The target is 5-formyltetrahydrofolate cyclo-ligase from Clostridiaceae.

Target sequence: MFNNKKAIRNYIYNLRDNMKEEEKSLWDESIEKKLITHSLYEASSTIFIYVSFRGEVYTHNIIKNALQKNIKICVPKINKQEKIMEAYYINSMEDLEEGYFKVLEPKEYCKRTNNEDIDLIVSPGVAFDKEGGRVGYGGGFYDRFIGSLSKEIPVIALAYKFQILDKVILEDTDKKVDEILIND

Starting binder sequence: LGEGLDNFYHLMAPQFDGQREIREALERLLQAVADGEATPEQVVAFIAERTGVDADLIDEELREALEEDAAQ

Folding the sequences together gives this model.
């Protein structure tokens, strides 16, 4: 169906544009419930999770839930000079500030995570397939972050049902996710 | 679009979630820049006015994308 990642991304962007606020809210709640009751979430001491922006599956309540349960949360910050994604601990949403293109990032006082402590990665994406293929926004930040880890850490993606395609196009450097949680 | 400007477009696209016509207008404006029919300054202004992203950050990313395409 699709012959390149640009076509896949544009197709999904158009579908994302059609979400109404009320249905997005219900879908976010459904996905949140599935994650916070998931055995990997409940067993985690440290979770690396994206801070959702605009049309992404909303993660701010998931982050608050984990912090209330004394689960350590680390979130991405882009190191522009080195073109890598780094993980930093936060203790509350107030530790975040608008950063790279208005995406919330950890403030300067936040401490860098020891990546070996991460028990679970919660990943965003544009499109996925049932085999765990993932198409991101480009730049390769998640793929390089996952590839830099010294151990295998489970990766759960959060996605709306419409982001699941029969097949996505993968390159050699692309990393698959282990599980995808979708809305009912 | 060249690879640089295509990557720039996808960097910006989430800023326009829910705004298909504006996102498509940005893509057309980027094509016009690639064709020599519009200026990089027009792209920066277009994005800054509609997103509130710092114009200097937009300009920096756009310049990198244009340099990447010119190296082809």
């Amino acid at each position: 169906m699709f012959n390149n990642k640009k076509a896949i991304r544009n197709y999904i962007y158009n579908l994302r544009d059609n979400m109404k606020e009320e249905e997005k809210s219900l879908w976010d709640e459904s996905i949140e419930k599935k994650l916070i009751t998931h055995s990997l979430y409940e067993a985690s001491s440290t979770i690396f999770i994206y801070v959702s922006f605009r049309g992404e599956v909303y993660t701010h309540n998931i982050i608050k839930n984990a912090l209330q349960k004394n689960i350590k949360i680390c979130v991405p910050k882009i190191n522009k000079q080195e073109k890598i994604m780094e993980a930093y601990y936060i203790n509350s949403m107030e530790d975040l500030e608008e950063g790279y293109f208005k995406v919330l990032e950890p403030k300067e006082y936040c401490k860098r995570t020891n990546n070996e402590d991460i028990d679970l990665i919660v990943s965003p994406g544009v499109a996925f397939d049932k085999e765990g293929g993932r198409v991101g926004y480009g730049g390769g930040f998640y793929d390089r972050f996952i590839g830099s880890l010294s151990k295998e850490i489970p990766v759960i993606a959060l996605a709306y049902k419409f982001q699941i395609l029969d097949k996505v196009i993968l390159e050699d450097t692309d990393k698959k996710v282990d599980e995808i949680l979708i809305n009912d | 679009l060249g690879e640089g400007l295509d990557n720039f477009y996808h960097l910006m696209a989430p800023q326009f979630d829910g705004q298909r016509e504006i996102r498509e207008a940005l893509e057309r404006l980027l094509q016009a820049v690639a064709d020599g029919e519009a200026t990089p300054e027009q792209v920066v202004a277009f994005i800054a006015e509609r997103t509130g992203v710092d114009a200097d950050l937009i300009d920096e990313e756009l310049r990198e994308a244009l340099e990447e395409d010119a190296a082809q």

Every structure and effect described here comes from a computed prediction of the interface, not from measurement.

The first design changes binder Asp6 to Tyr and Asp17 to Gly, and it is strongly disfavored by the calculation. In the starting binder, Asp6 in helix 1 forms a salt bridge with target Lys6, while loop residue Asp17 pairs with target Arg16 and hydrogen-bonds to the Gly55 backbone. The variant cannot be placed reliably, perhaps because both charge pairs are removed. The start remains the running best.

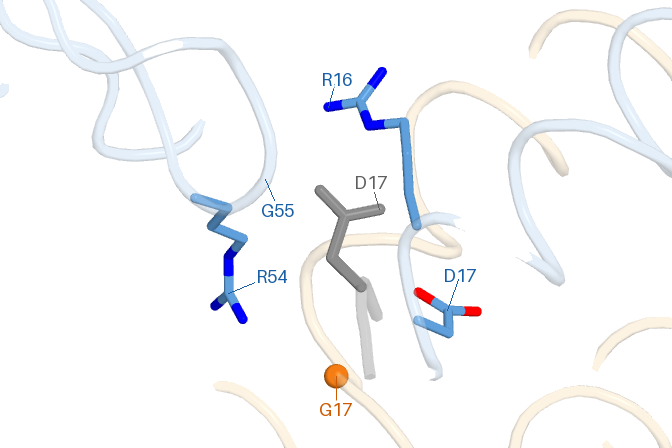
Binder Asp17 to Gly, with the old side chain in gray, the new residue in orange, and target Arg16, Asp17, Arg54 and Gly55 in blue. These views use one predicted model apiece and draw its polar contacts as dashes; the text counts only contacts that most of the models share.

Changing binder Arg20 to Asn and Glu61 to Leu lowers predicted affinity. Arg20, in helix 2, engages target Asn14, Asp17 and Asn18; Glu61, in helix 4, pairs with target Lys80 and hydrogen-bonds to Tyr100. Neither replacement can form a salt bridge, but there is no dependable model of their contacts.

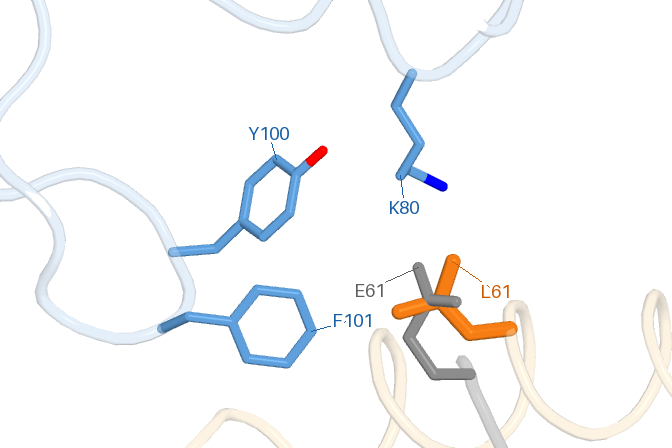
Binder Glu61 to Leu, beside target Lys80, Tyr100 and Phe101.

With Asp6 to Glu and His10 to Asn, both in helix 1, the binder outperforms the start in silico. Glu6 keeps the salt bridge to target Lys6. The smaller Asn10 preserves histidine's hydrogen bond to target Tyr13 but rests against Tyr137 instead of Arg9 and Tyr13. Either longer reach at position 6 or a better fit at 10 could be responsible, and both changes carry forward.

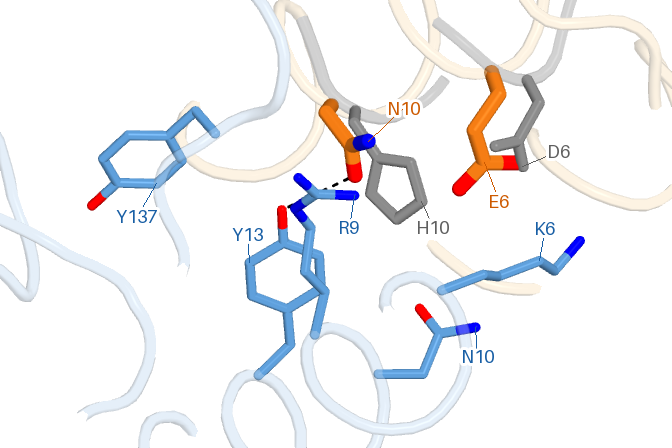
Binder His10 to Asn and Asp6 to Glu, near target Lys6, Arg9, Tyr13 and Tyr137.

Binder Asn7 to Gln and Gly52 to Phe are together predicted to destabilize the complex severely. Asn7 in helix 1 only grazes target Gly138, as loop residue Gly52 does target Lys102, so lost contacts explain little. No reliable arrangement emerges; possibly the larger side chains lack room, or the loop needs glycine's flexibility.

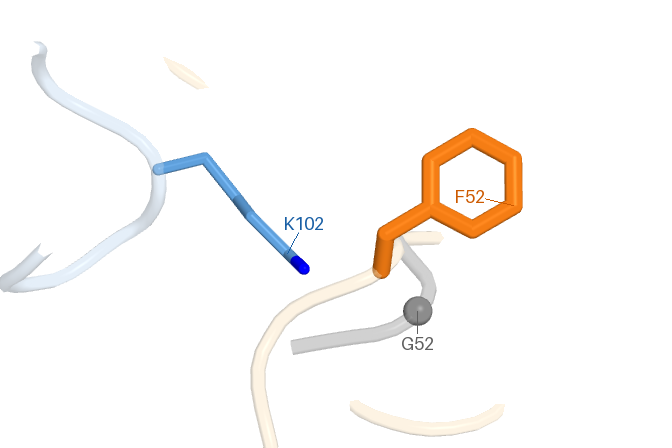
Binder Gly52 to Phe, with target Lys102.

Gln19 to Asp, in the binder loop after helix 1, is predicted to be harmless but brings no gain and is not kept. Glutamine lightly brushes target Asp17 and Arg54, and aspartate brushes only the former, which suggests a peripheral position.

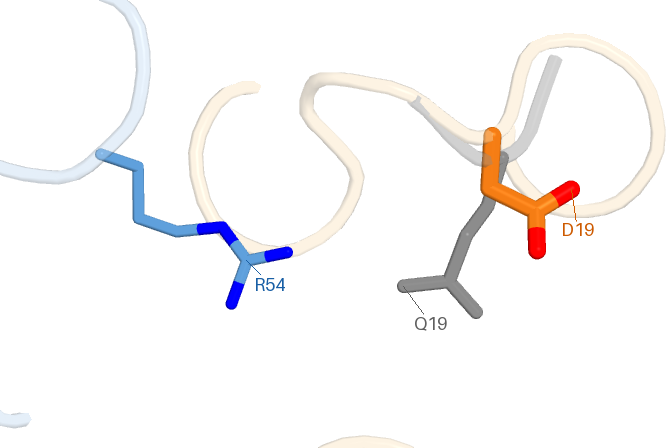
Binder Gln19 to Asp, with target Arg54.

Combining binder Gln19 to Asp with Arg23 to Lys gives a design that underperforms the running best in silico. From helix 2, Arg23 lies against target Tyr13, hydrogen-bonds to Asn14 and pairs with target Asp17. Lysine retains only the salt bridge. Since Asp19 alone is neutral, the likely cause is losing arginine's flat, hydrogen-bonding guanidinium group.

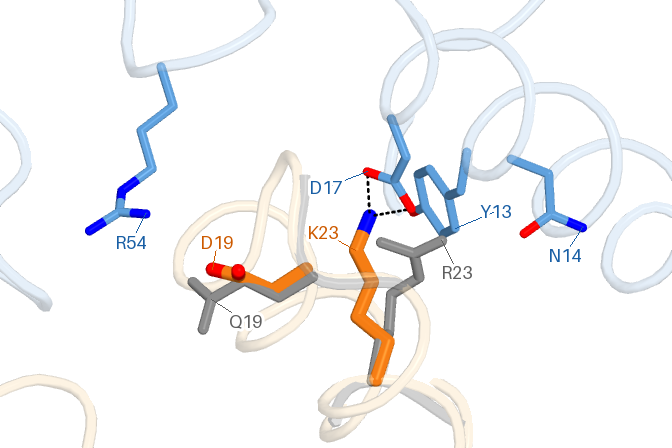
Binder Arg23 to Lys and Gln19 to Asp, with target Tyr13, Asn14, Asp17 and Arg54.

Predicted affinity is far lower after changing binder Ala13 to Lys and Glu61 to Arg. Ala13, in helix 1, sits against target Tyr13, where lysine may be too long, and Arg61 would bring a positive charge toward target Lys80. Crowding and repulsion are only inferences, since the variant's placement is uncertain.

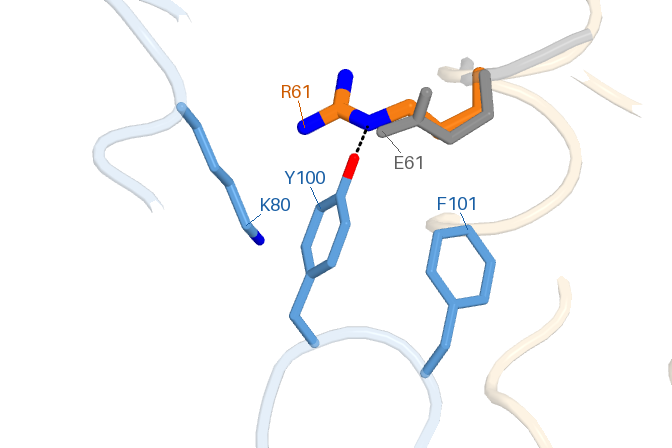
Binder Glu61 to Arg, beside target Lys80, Tyr100 and Phe101.

Binder Pro14 to Arg with Asp17 to Glu leaves predicted affinity about level. Arg14, in helix 1, keeps proline's contacts with target Phe53 and Tyr137, adding a salt bridge to Glu56 and a backbone hydrogen bond to Arg54. Glu17 still pairs with target Arg16. However, binder Asn10 loses its hydrogen bond to target Tyr13, and binder Arg23 its packing there, which may cancel the gains. Neither change is kept.

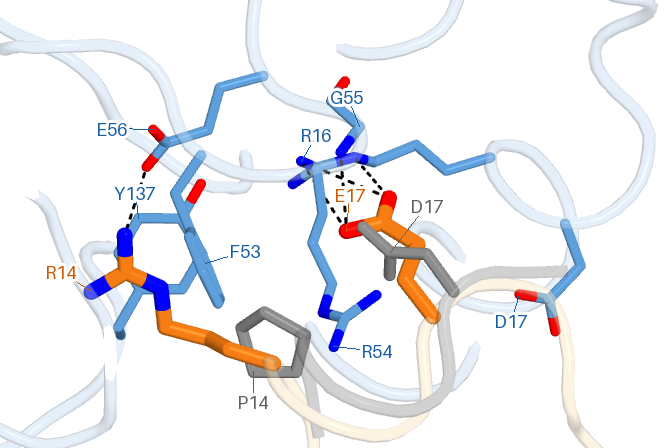
Binder Asp17 to Glu and Pro14 to Arg, among target Arg16, Phe53, Arg54, Glu56 and Tyr137.

Next come binder Gln15 to His and Ile58 to Val, a pair the calculation favors. At the end of helix 1, His15 preserves glutamine's contact with target Phe53 and its hydrogen bonds to Arg54 and the Phe101 backbone, while also leaning on Phe101. Position 58, in helix 4, skims that same residue before and after. Elsewhere, binder Tyr9 meets target Tyr13, and binder Asn10 bonds to the target's Tyr137 backbone. Helix 1 may be better seated, though neither change is isolated. Both join the running best.

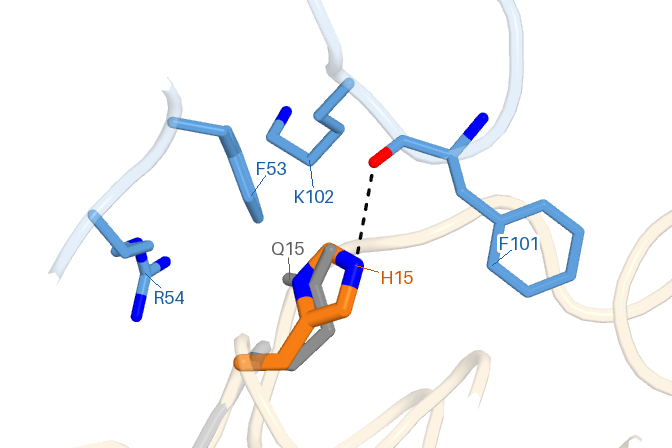
Binder Gln15 to His, with target Phe53, Arg54, Phe101 and Lys102.

A design with binder Glu61 to Gln and Glu64 to Ile underperforms by a wide margin in silico. Gln61 maintains the contacts with target Tyr100 and Phe101, but Ile64 gives up a salt bridge to target Lys83, and the newly gained contacts of binder Tyr9 and Asn10 disappear. Helix 4 probably needs negative charge opposite the target's lysines.

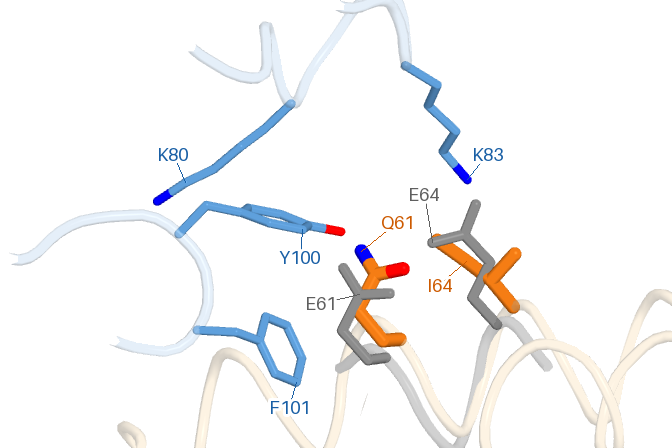
Binder Glu61 to Gln and Glu64 to Ile, with target Lys80, Lys83, Tyr100 and Phe101.

Binder Asp17 to Tyr, made alone, is predicted to stabilize the complex. The aspartate pairs with target Arg16 but also lies near the like charge of target Asp17. Tyrosine instead spreads against target Arg16, Met19, Arg54 and Gly55. Broader packing and relief of repulsion plausibly outweigh the lost salt bridge and hydrogen bond. Tyr17 carries forward.

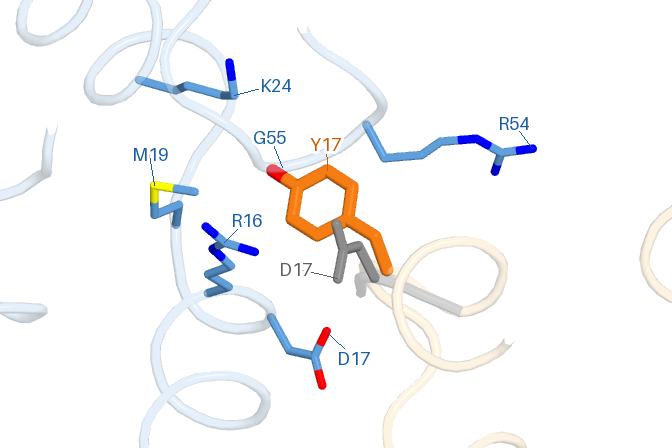
Binder Asp17 to Tyr, among target Arg16, Asp17, Met19, Arg54 and Gly55.

Changing binder Asn7 to Asp and Met12 to Leu in helix 1 raises predicted affinity, and both are kept. Asp7 makes only glancing contact with target Gly138 and Gly139, while Leu12 takes over methionine's packing against target Phe101. Binder Glu60 gains contact with target Lys80, but these small differences do not clearly explain the improvement.

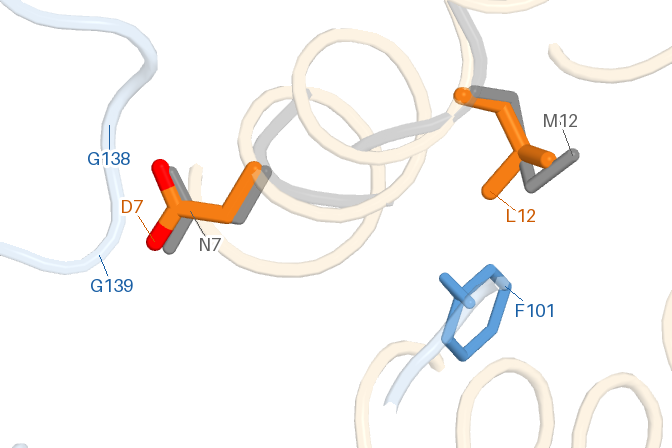
Binder Met12 to Leu and Asn7 to Asp, with target Phe101, Gly138 and Gly139.

Binder Pro14 to Ala plus His15 to Tyr is predicted to be very harmful. Alanine scarcely reaches target Phe53 and Tyr137, where the proline ring rests. Tyr15 touches more residues but loses the hydrogen bond to the target's Phe101 backbone, and binder Leu57 and Glu60 lose their contacts with target Phe101 and Lys80, respectively. The bulkier ring may displace helix 4, although proline's loss could matter as much.

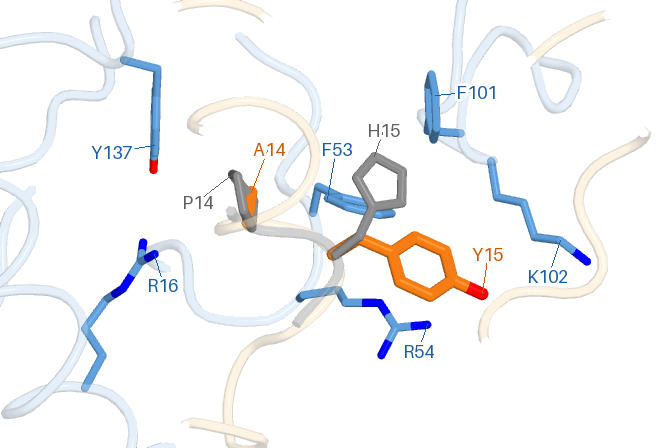
Binder His15 to Tyr and Pro14 to Ala, with target Phe53, Arg54, Phe101, Lys102 and Tyr137.

When binder Val53 changes to Ala and Leu57 to Phe, predicted affinity falls sharply. Val53, in a loop, nestles against target Phe101 and Lys102, which alanine hardly reaches. Phe57 in helix 4 contacts target Tyr100 as well as Phe101, yet binder Tyr17 loses its packing against target Arg54. The original aliphatic pair seems to fit this surface better.

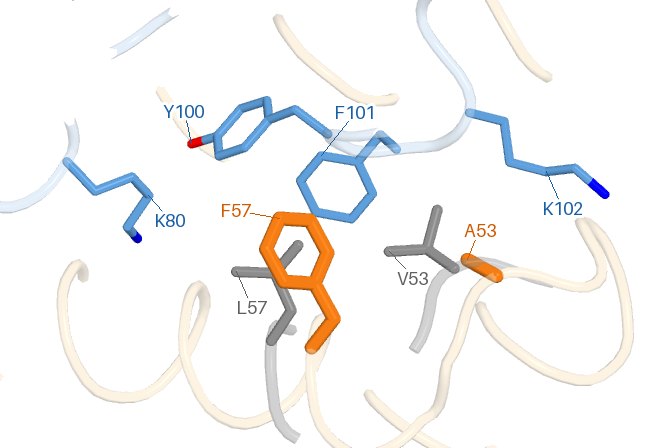
Binder Leu57 to Phe and Val53 to Ala, with target Lys80, Tyr100, Phe101 and Lys102.

Binder Glu6 to Asp with Glu61 to Met is disfavored by the calculation. The shorter Asp6 largely withdraws from target Lys6. Met61 still touches target Phe101 but loses the Lys80 salt bridge and Tyr100 hydrogen bond, which its nonpolar side chain cannot replace. Either change could account for the decline.

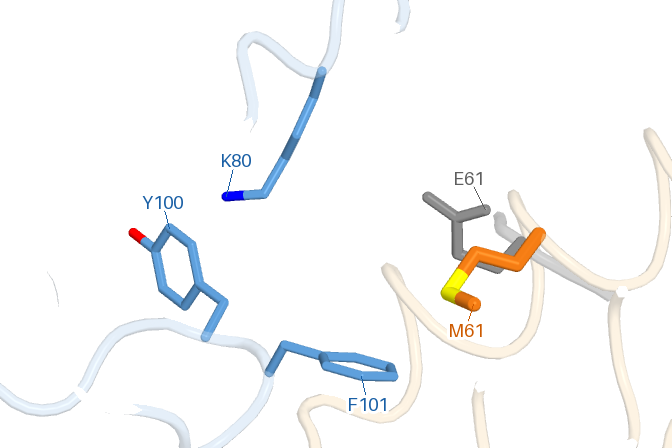
Binder Glu61 to Met, beside target Lys80, Tyr100 and Phe101.

With Asn10 to Tyr and Thr51 to Gln, the binder greatly underperforms the running best in silico. Tyr10 lies against target Lys6, Arg9 and Tyr13, abandoning the Tyr13 hydrogen bond and Tyr137 contact. In helix 3, Gln51 exchanges a faint contact with target Lys102 for a hydrogen bond to Arg54. Binder Val53, Leu57 and Glu60 all lose packing, suggesting that the added bulk shifts the binder.

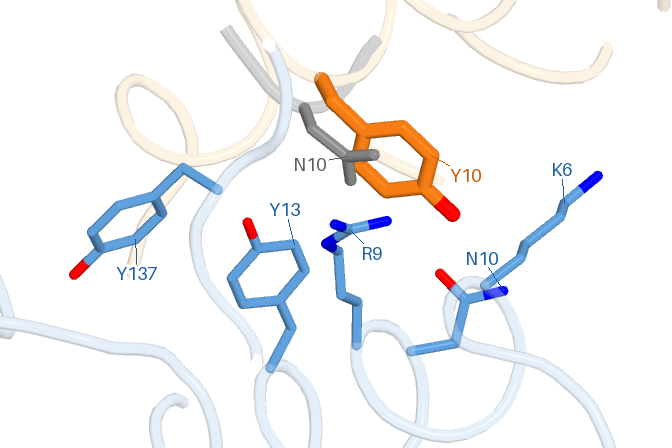
Binder Asn10 to Tyr, near target Lys6, Arg9, Tyr13 and Tyr137.

Binder Glu27 to Ser, in helix 2, is essentially neutral in the calculation. The salt bridge to target Lys6 vanishes and serine finds no lasting partner, so this charge pair appears dispensable. The running best keeps Glu27.

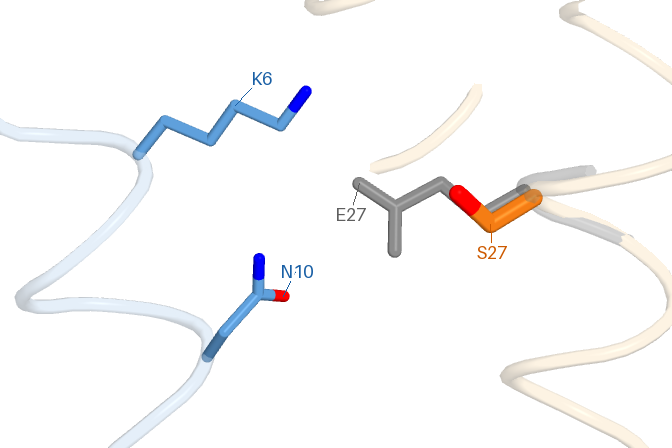
Binder Glu27 to Ser, with target Lys6 and Asn10.

The best design overall carries Asp6 to Glu, Asn7 to Asp, His10 to Asn, Met12 to Leu, Gln15 to His, Asp17 to Tyr and Ile58 to Val. Its predicted affinity is far higher than the start's, and its interface is modelled with confidence.

Final binder sequence: LGEGLEDFYNLLAPHFYGQREIREALERLLQAVADGEATPEQVVAFIAERTGVDADLVDEELREALEEDAAQ

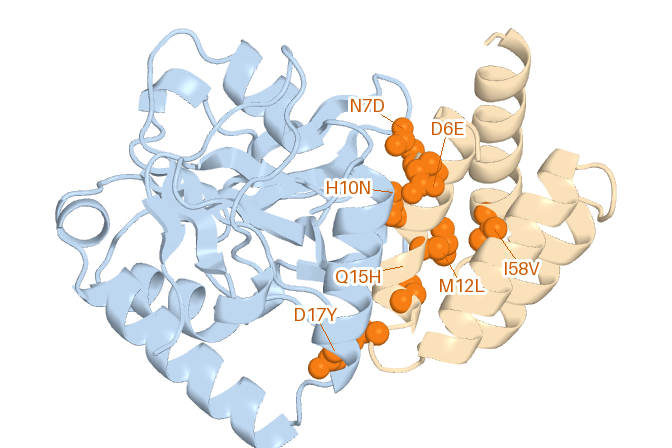
The whole final complex, with the target in pale blue, the binder in pale orange, and side chains that differ from the start as orange spheres.

Against this target, the predictions favor closely fitted side chains around its aromatic residues. Binder Leu11, Leu12, Val53 and Leu57 supply aliphatic packing around target Phe101, while binder Pro14 and His15 cover target Phe53. Near target Tyr13, the favored binder has a compact hydrogen-bonding residue at 10, alanine at 13 and arginine rather than lysine at 23. At binder position 17, tyrosine is preferred to aspartate, the one gain traced to a single change.

The predictions also favor complementary charge, with binder Arg20 and Arg23 facing target Asp17 and glutamates at binder positions 60, 61 and 64 near target Lys80 and Lys83. They argue against removing or reversing the charge at 61 and 64, adding bulky rings at 10, 15, 52 or 57, and shrinking 14 or 53, although these warnings rest on paired changes. Extra contacts at one position are not enough to raise predicted affinity, and often come with losses elsewhere in the interface.